Designing a minibinder for the phosphomevalonate dehydratase small subunit

The target is the small subunit of phosphomevalonate dehydratase. Its binding site is a mostly helical surface of tyrosines, threonines and aliphatic side chains, with a few charged residues and neighboring loops.

Target sequence: MSHTTHDGRTIADGEATGAVLRSTEPISFYGAVDIESGEFIEEGHQLEGENVSDRVLVFPRGKGSTVGSYVLYGLAQRGNAPAAIVNAETETIVATGAILGEIPCVDGIDVTDLEDGDRVNVDADEGTVTVLED

Starting binder, a helical protein of 79 residues: DYLKALKEIMDLMMEYTEEYKVDDGAFAYLLDIFMEKGTLDEKDFKEIEKEIKRELPDEKEMVKKFMKKLRKIIEDYNQ

Computed backbone of the complex, before any changes:
């Protein structure tokens, strides 16, 4: 079994395995993700209609309001958070939300290295993302 | 510490948005200031209350209760 491991930077500790849900667009968690369901509700966004719960959420960067940290925390409190977050660059809003929500988070990863639906292990304690092959 | 206080603030926000069915953005100014400054002084409390009342003009009693709890969180944090 061959695995490809990408080295990144630890933003929030933890380890999780899940299927990649990838956006090539930035994500503004305030207004985009429903806390009660985990559904991506932003009209017109690449991920509209998808559910972030238990997915390895991959996107280039966050944007928007500091309320985004609260949304990530709220998702975690409801059991609807991503299993992990992987991005190219993590700003304070996503970092804070991931830390408070205990959502493993690694950045410094080229999002084009991960494909939608890939099964990956995110080991944020080590700062790695490993693509798991069948 | 800072993250503990922020977590308590977010728990408070969640309690009030859930109970009163208000938009999470009503508390955006509070989060902006606390995350920027790392604490709140008396001038900040006055501005935060003003901003929340402006966003929720029909919920004056709720805002009063919210601000009382917020002050307690910050008082404990500053010790």
């Amino acid at each position: 079994m061959s695995h490809t491991t990408h080295d990144g930077r630890t933003i929030a500790d933890g380890e999780a395995t899940g299927a990649v849900l990838r956006s090539t667009e930035p994500i503004s968690f305030y207004g985009a993700v429903d806390i009660e369901s985990g559904e991506f509700i932003e009209e017109g966004h690449q991920l509209e209609g998808e559910n972030v719960s238990d997915r390895v959420l991959v996107f280039p960067r966050g944007k928007g309001s500091t309320v985004g940290s609260y949304v990530l925390y709220g998702l975690a409190q409801r059991g609807n958070a991503p299993a992990a977050i992987v991005n190219a660059e993590t700003e304070t809003i996503v970092a804070t939300g991931a830390i408070l929500g205990e959502i493993p988070c690694v950045d410094g990863i080229d999002v084009t290295d991960l494909e939608d639906g890939d099964r990956v292990n995110v080991d944020a304690d080590e700062g790695t993302v490993t693509v798991l092959e069948d | 510490d800072y993250l503990k206080a922020l977590k308590e603030i977010m728990d408070l926000m969640m309690e009030y948005t859930e109970e009163y069915k208000v938009d999470d953005g009503a508390f955006a100014y509070l989060l902006d200031i606390f995350m920027e400054k790392g604490t709140l002084d008396e001038k900040d409390f006055k501005e935060i209350e003003k901003e929340i009342k402006r966003e929720l003009p029909d919920e004056k009693e709720m805002v009063k209760k919210f601000m009382k709890k917020l002050r307690k969180i910050i008082e404990d944090y500053n010790q």

Every structure and outcome here comes from computation, and none has been measured. Each round edits the running best, initially the starting binder. Residues marked "target" belong to the target, and all others to the binder.

1. What does E18->R/D23->T/D24->T/D32->A do? Result: It is predicted to weaken binding greatly. On helix 1, E18's salt bridge to target R78 gives way to two neighboring positive charges, which probably repel. Loop residue 23 loses its hydrogen bond to target Y30, while helix 2 loses D24's contact with target Y70 and D32's hydrogen bond to target T66.

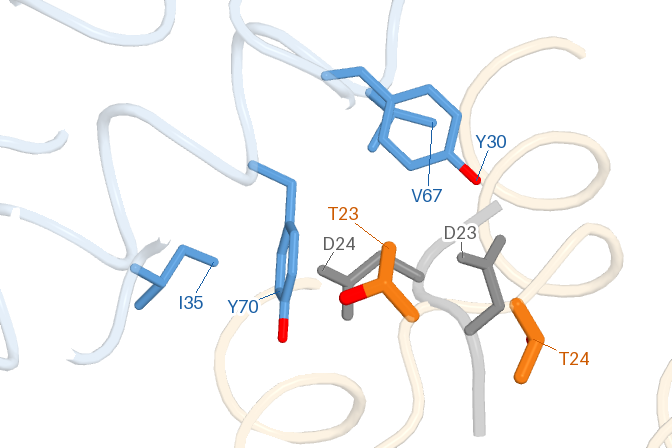
D24->T and D23->T near target Y30, V67 and Y70, with old side chains gray, new ones orange and target residues blue. Dashes in these pictures mark polar contacts in a single prediction; a bond that most other predictions lack is treated as absent in the text.

2. How does L3->Y/L6->R/K7->G/M14->Y fare? Result: Predicted affinity is far lower. The original helix 1 residues cover target L100, Y73 and Y70. The variant cannot be placed reliably, so it is only an inference that a new charge, a flexible glycine and larger rings disrupt this face.

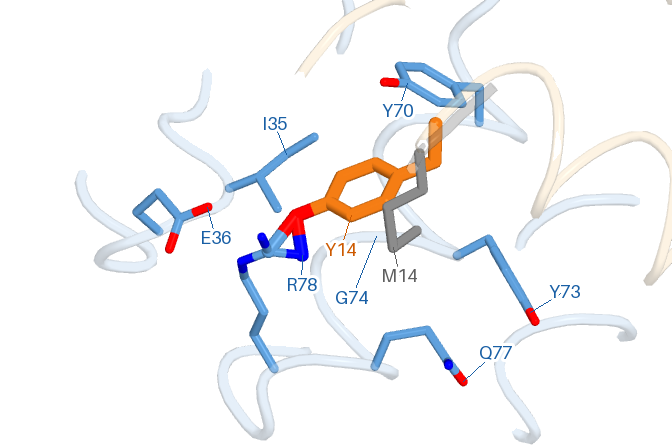
M14->Y beside target Y70, Y73, Q77 and R78.

3. What about M10->F/E18->D, both on helix 1? Result: The pair is expected to hurt badly. F10 keeps methionine's partners, but the binder shifts and D18 makes no salt bridge to target R78. Target Y70 loses its hydrogen bonds to T17 and the M14 backbone, along with its contact with D24. The shift may matter more than either side chain itself.

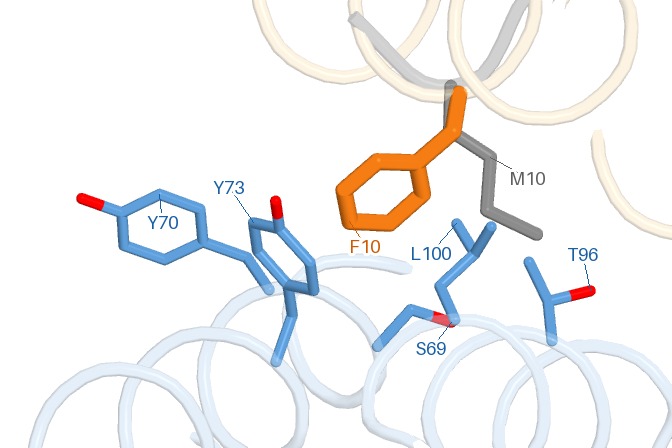
M10->F among target S69, Y70, Y73 and L100.

4. What follows from M10->F/Y77->K? Result: The variant is predicted to bind much worse, and no dependable bound arrangement emerges. Y77, on helix 4, has no lasting target contact to lose. It might support the binder's own fold, but the contacts do not explain this outcome.

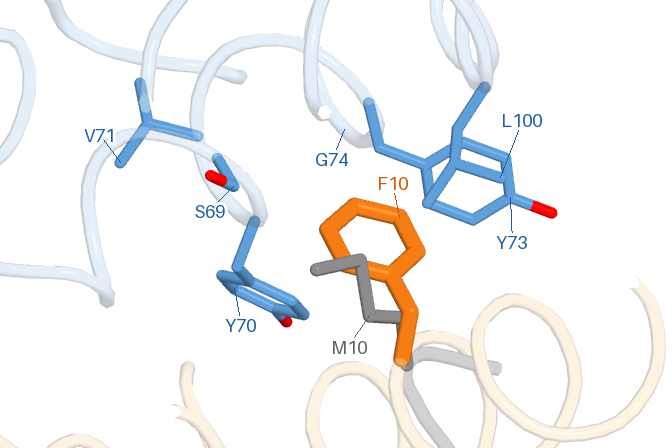
M10->F with target S69, Y70, Y73 and L100.

5. How does M14->A/E18->M/D24->R/G25->K affect the complex? Result: It is predicted to destabilize it severely. M14 spans target Y70, Y73, Q77 and R78, whereas alanine reaches only the first, and neutral M18 cannot form a salt bridge. R24 and K25 gain contacts with target Y30, apparently too little to compensate.

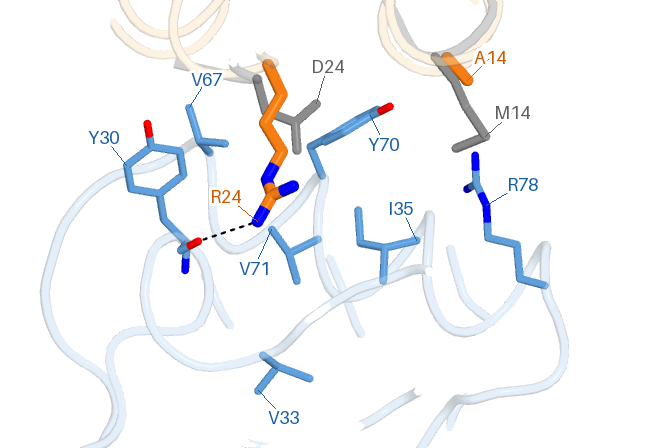
D24->R and M14->A near target Y30, V67, Y70 and R78.

6. What happens with K7->Y/M14->E/D23->N/D24->L? Result: Predicted affinity is much lower. The binder's placement is too uncertain to read new contacts. One plausible cost is putting a charged glutamate where M14 lies against the rings of target Y70 and Y73.

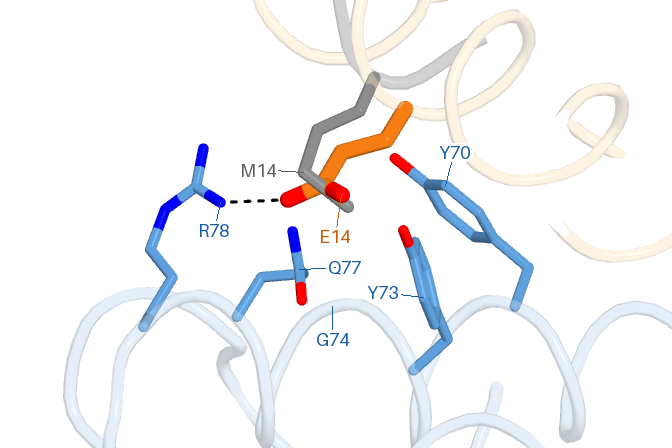
M14->E beside target Y70, Y73 and R78.

7. And L6->V/K7->F/D24->H/D32->V? Result: These edits are expected to hurt greatly. The original residues meet target L100, Y73, Y70 and T66 respectively, and the variant has no trustworthy docked position. Valine suits helices poorly, which may contribute.

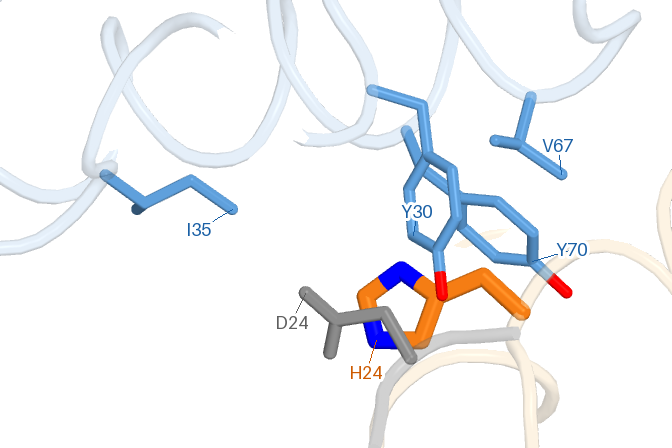
D24->H near target Y30, V67 and Y70.

8. What does E18->D/D24->P do? Result: It is predicted to strengthen binding, and this becomes the running best. P24 touches target V67 as well as target Y70, and neighboring D23 now rests against target Y30. Proline plausibly suits this nonpolar patch and steadies the start of helix 2. D18 keeps the salt bridge to target R78, although the like charge of target E36 is close. Neither edit is tested alone.

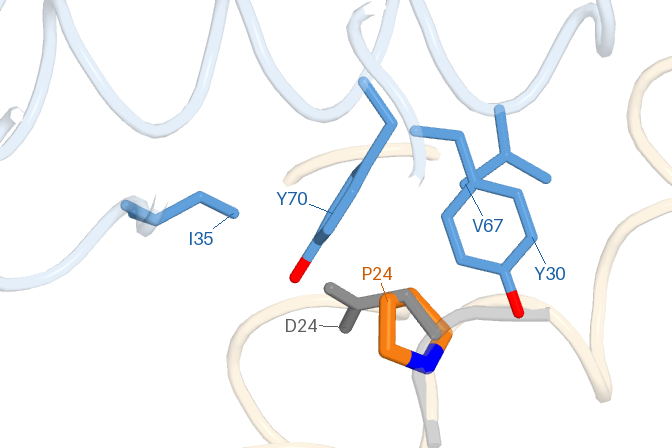
D24->P near target Y30, V67 and Y70.

9. How does K7->M/A28->G compare? Result: Predicted affinity is about the same, and the edits are not kept. M7 still lies against target Y73 but loses lysine's contact with target L100. Position 28, on helix 2, only grazes the target either way. The charge at position 7 therefore seems dispensable.

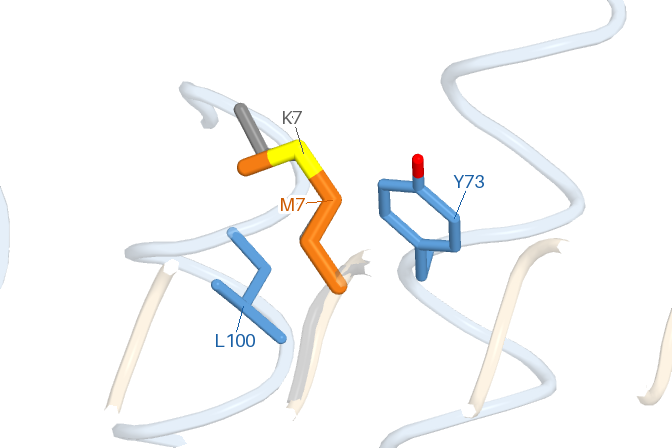
K7->M beside target Y73 and L100.

10. What comes of L31->G/D32->L on helix 2? Result: The variant is predicted to bind far worse. Glycine removes the side chain covering target T66 and V67 and may loosen the helix. L32 contacts target T66 and hydrogen-bonds to it through backbone, but M35 parts from target T96 and M14 from target R78.

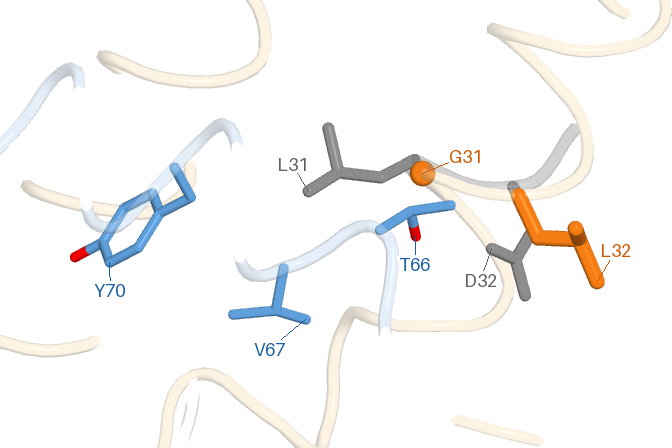
L31->G and D32->L near target T66, V67 and Y70.

11. What about M13->H/M35->H? Result: It is predicted to destabilize the complex substantially. H13, on helix 1, gains a hydrogen bond to target Y70 while T17 loses its own. H35, on helix 2, keeps target T66 but not target T96. Polar rings may fit these surfaces less well than flexible methionines.

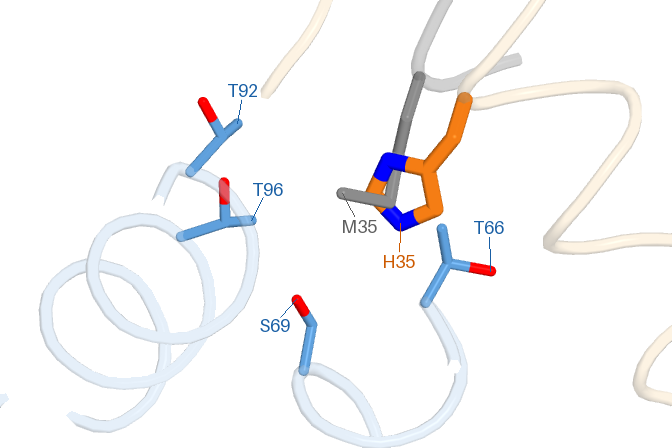
M35->H near target T66 and T96.

12. How does L3->Y/M10->F/M13->I/D18->E fare? Result: Predicted binding is essentially unchanged, so the running best stays. Y3 adds target I99 to its contact with target L100, and the other edited positions keep their partners, while L31 slips off target T66. Helix 1 seems to tolerate these broadly similar side chains, though gains and losses could be cancelling.

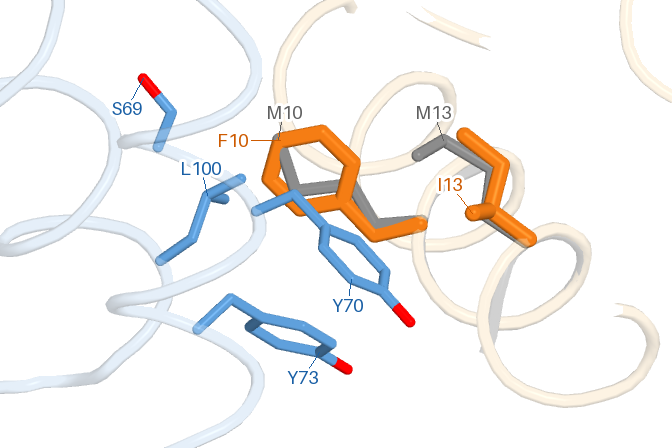
M10->F and M13->I with target S69, Y70, Y73 and L100.

13. What is the effect of L6->F/D11->E/D23->E/L31->I? Result: It is predicted to weaken binding. F6 additionally reaches target T96, I31 keeps leucine's partners, and K7 gains a salt bridge to target E102. However, E11 on helix 1 loses aspartate's hydrogen bond to target Y73, E23 keeps only a hydrogen bond to target Y30, and P24 leaves target V67. The shorter acids may fit better.

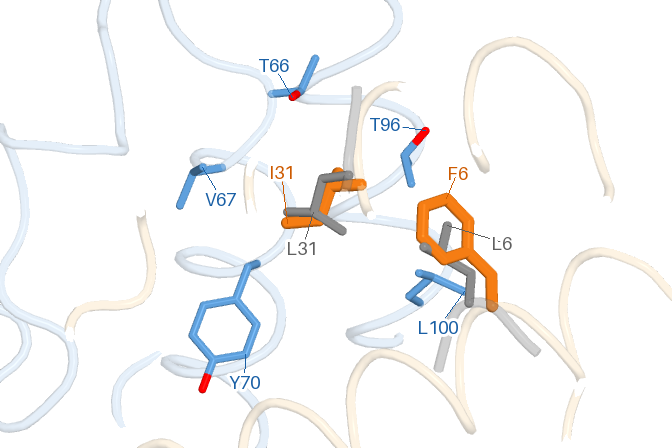
L31->I and L6->F near target T66, V67, T96 and L100.

14. What happens with M10->Y/D11->W/M14->F/D32->G? Result: Predicted affinity is far lower. Y10 adds a hydrogen bond to target S69 and W11 retains one to target Y73. Yet F14 trades target Q77 and R78 for target G74, and G32 gives up the hydrogen bond to target T66. Aromatic bulk apparently cannot replace those contacts.

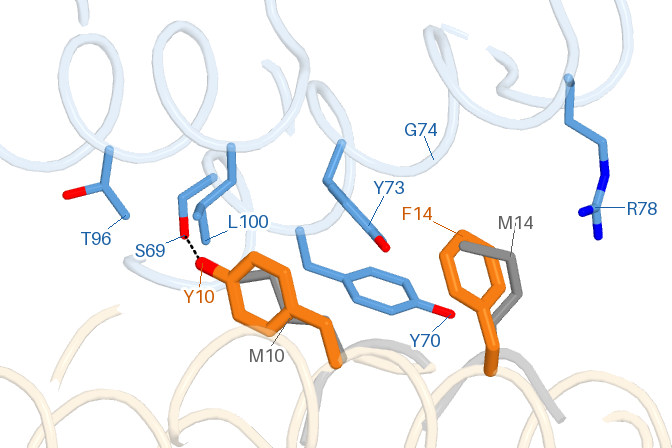
M10->Y and M14->F among target S69, Y70, Y73 and G74.

15. And M10->L/T17->V/P24->Y/I52->L? Result: This set is expected to hurt. L10 no longer reaches target S69 or L100, and V17 cannot hydrogen-bond to target Y70. Y24 spreads over more surface, including target Y30, but D23 loses its hold on that ring, perhaps displaced by the tyrosine. Position 52, on helix 3, stays off the interface.

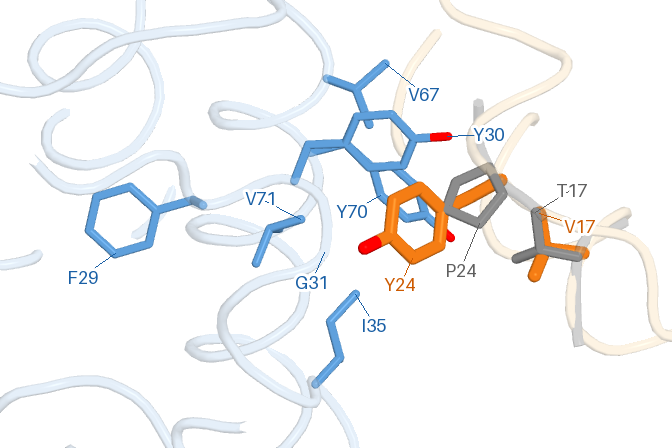
P24->Y and T17->V near target Y30, I35, V67 and Y70.

16. What does M10->F/Y16->F/T17->V/E55->I do? Result: It is predicted to stabilize the complex, and all four edits enter the running best. F10 keeps target S69, Y70, Y73 and L100, and its ring may fill that space more snugly. V17 gives up the hydrogen bond to target Y70, which thus appears optional. Positions 16 (helix 1) and 55 (helix 3) make no persistent target contact and might act through the fold. The contacts alone do not explain the gain.

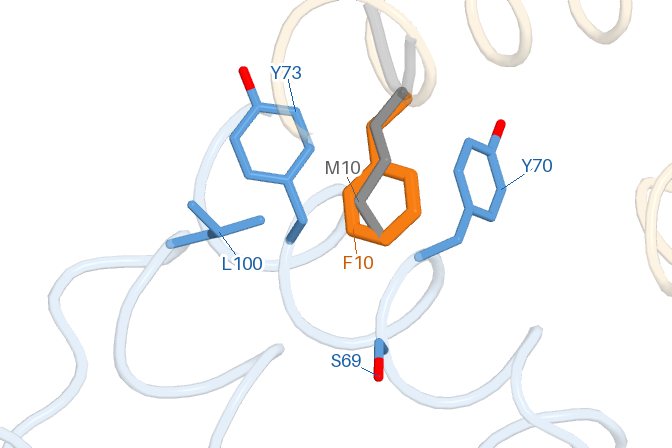
M10->F among target S69, Y70, Y73 and L100.

17. How does L3->A/L31->Y compare? Result: It is predicted to bind much worse. Alanine scarcely reaches target L100, which L3 covers. Y31 exchanges contact with target V67 for a hydrogen bond to target S69, and M35 loses both target T66 and T96, possibly crowded out by the larger ring.

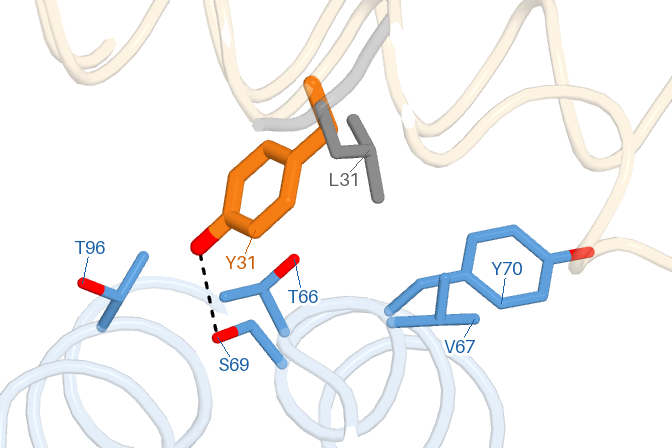
L31->Y near target T66, V67, S69 and T96.

18. What follows from L3->M/L6->S/F10->Y/D18->N? Result: It is predicted to weaken binding sharply. M3 adds target I99 and Y10 keeps phenylalanine's partners, but small, polar S6 largely abandons target L100. Neutral N18 forfeits the salt bridge to target R78, which M14 also leaves, and M35 moves from target T96 to target T92. Lost packing and lost charge pairing probably both contribute.

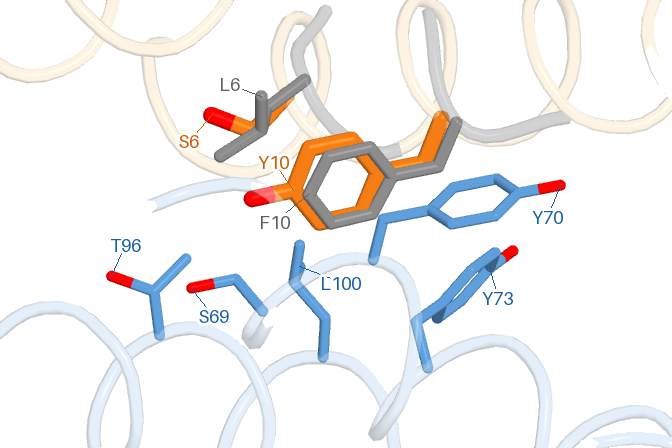
F10->Y and L6->S with target S69, Y70, Y73 and L100.

The overall best design comes from round 16. It carries M10->F/Y16->F/T17->V/E18->D/D24->P/E55->I and is predicted to bind far better than the start, with a confidently modelled interface.

Final sequence: DYLKALKEIFDLMMEFVDEYKVDPGAFAYLLDIFMEKGTLDEKDFKEIEKEIKRILPDEKEMVKKFMKKLRKIIEDYNQ

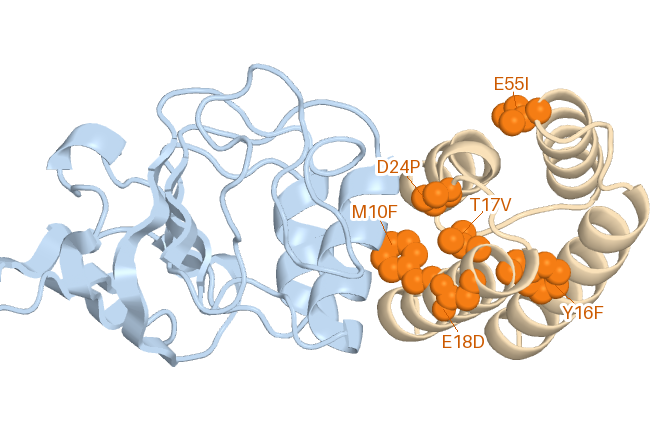
The whole final complex, with the target pale blue, the binder pale orange and side chains that differ from the start as orange spheres.

What does this target want from a binder? Because the edits come in groups, preferences at single positions are inferences. On helix 1, the predictions favor a nonpolar face: leucines at 3 and 6 against target L100, phenylalanine or methionine at 10 against target Y70 and Y73, and methionine at 14 reaching on to target Q77 and R78. On helix 2, they favor proline at 24 against target V67 and Y70, leucine at 31 over target T66 and V67, and methionine at 35 reaching target T96. Around this core they favor an acid at 18 for target R78, and aspartates at 11, 23 and 32 for hydrogen bonds to target Y73, Y30 and T66 respectively.

The predictions disfavor designs that replace M14 or D32, remove the negative charge at 18, put small or polar residues at the leucine positions, or pull residue 35 away from target T96. An added hydrogen bond is generally not expected to make up for lost nonpolar contact.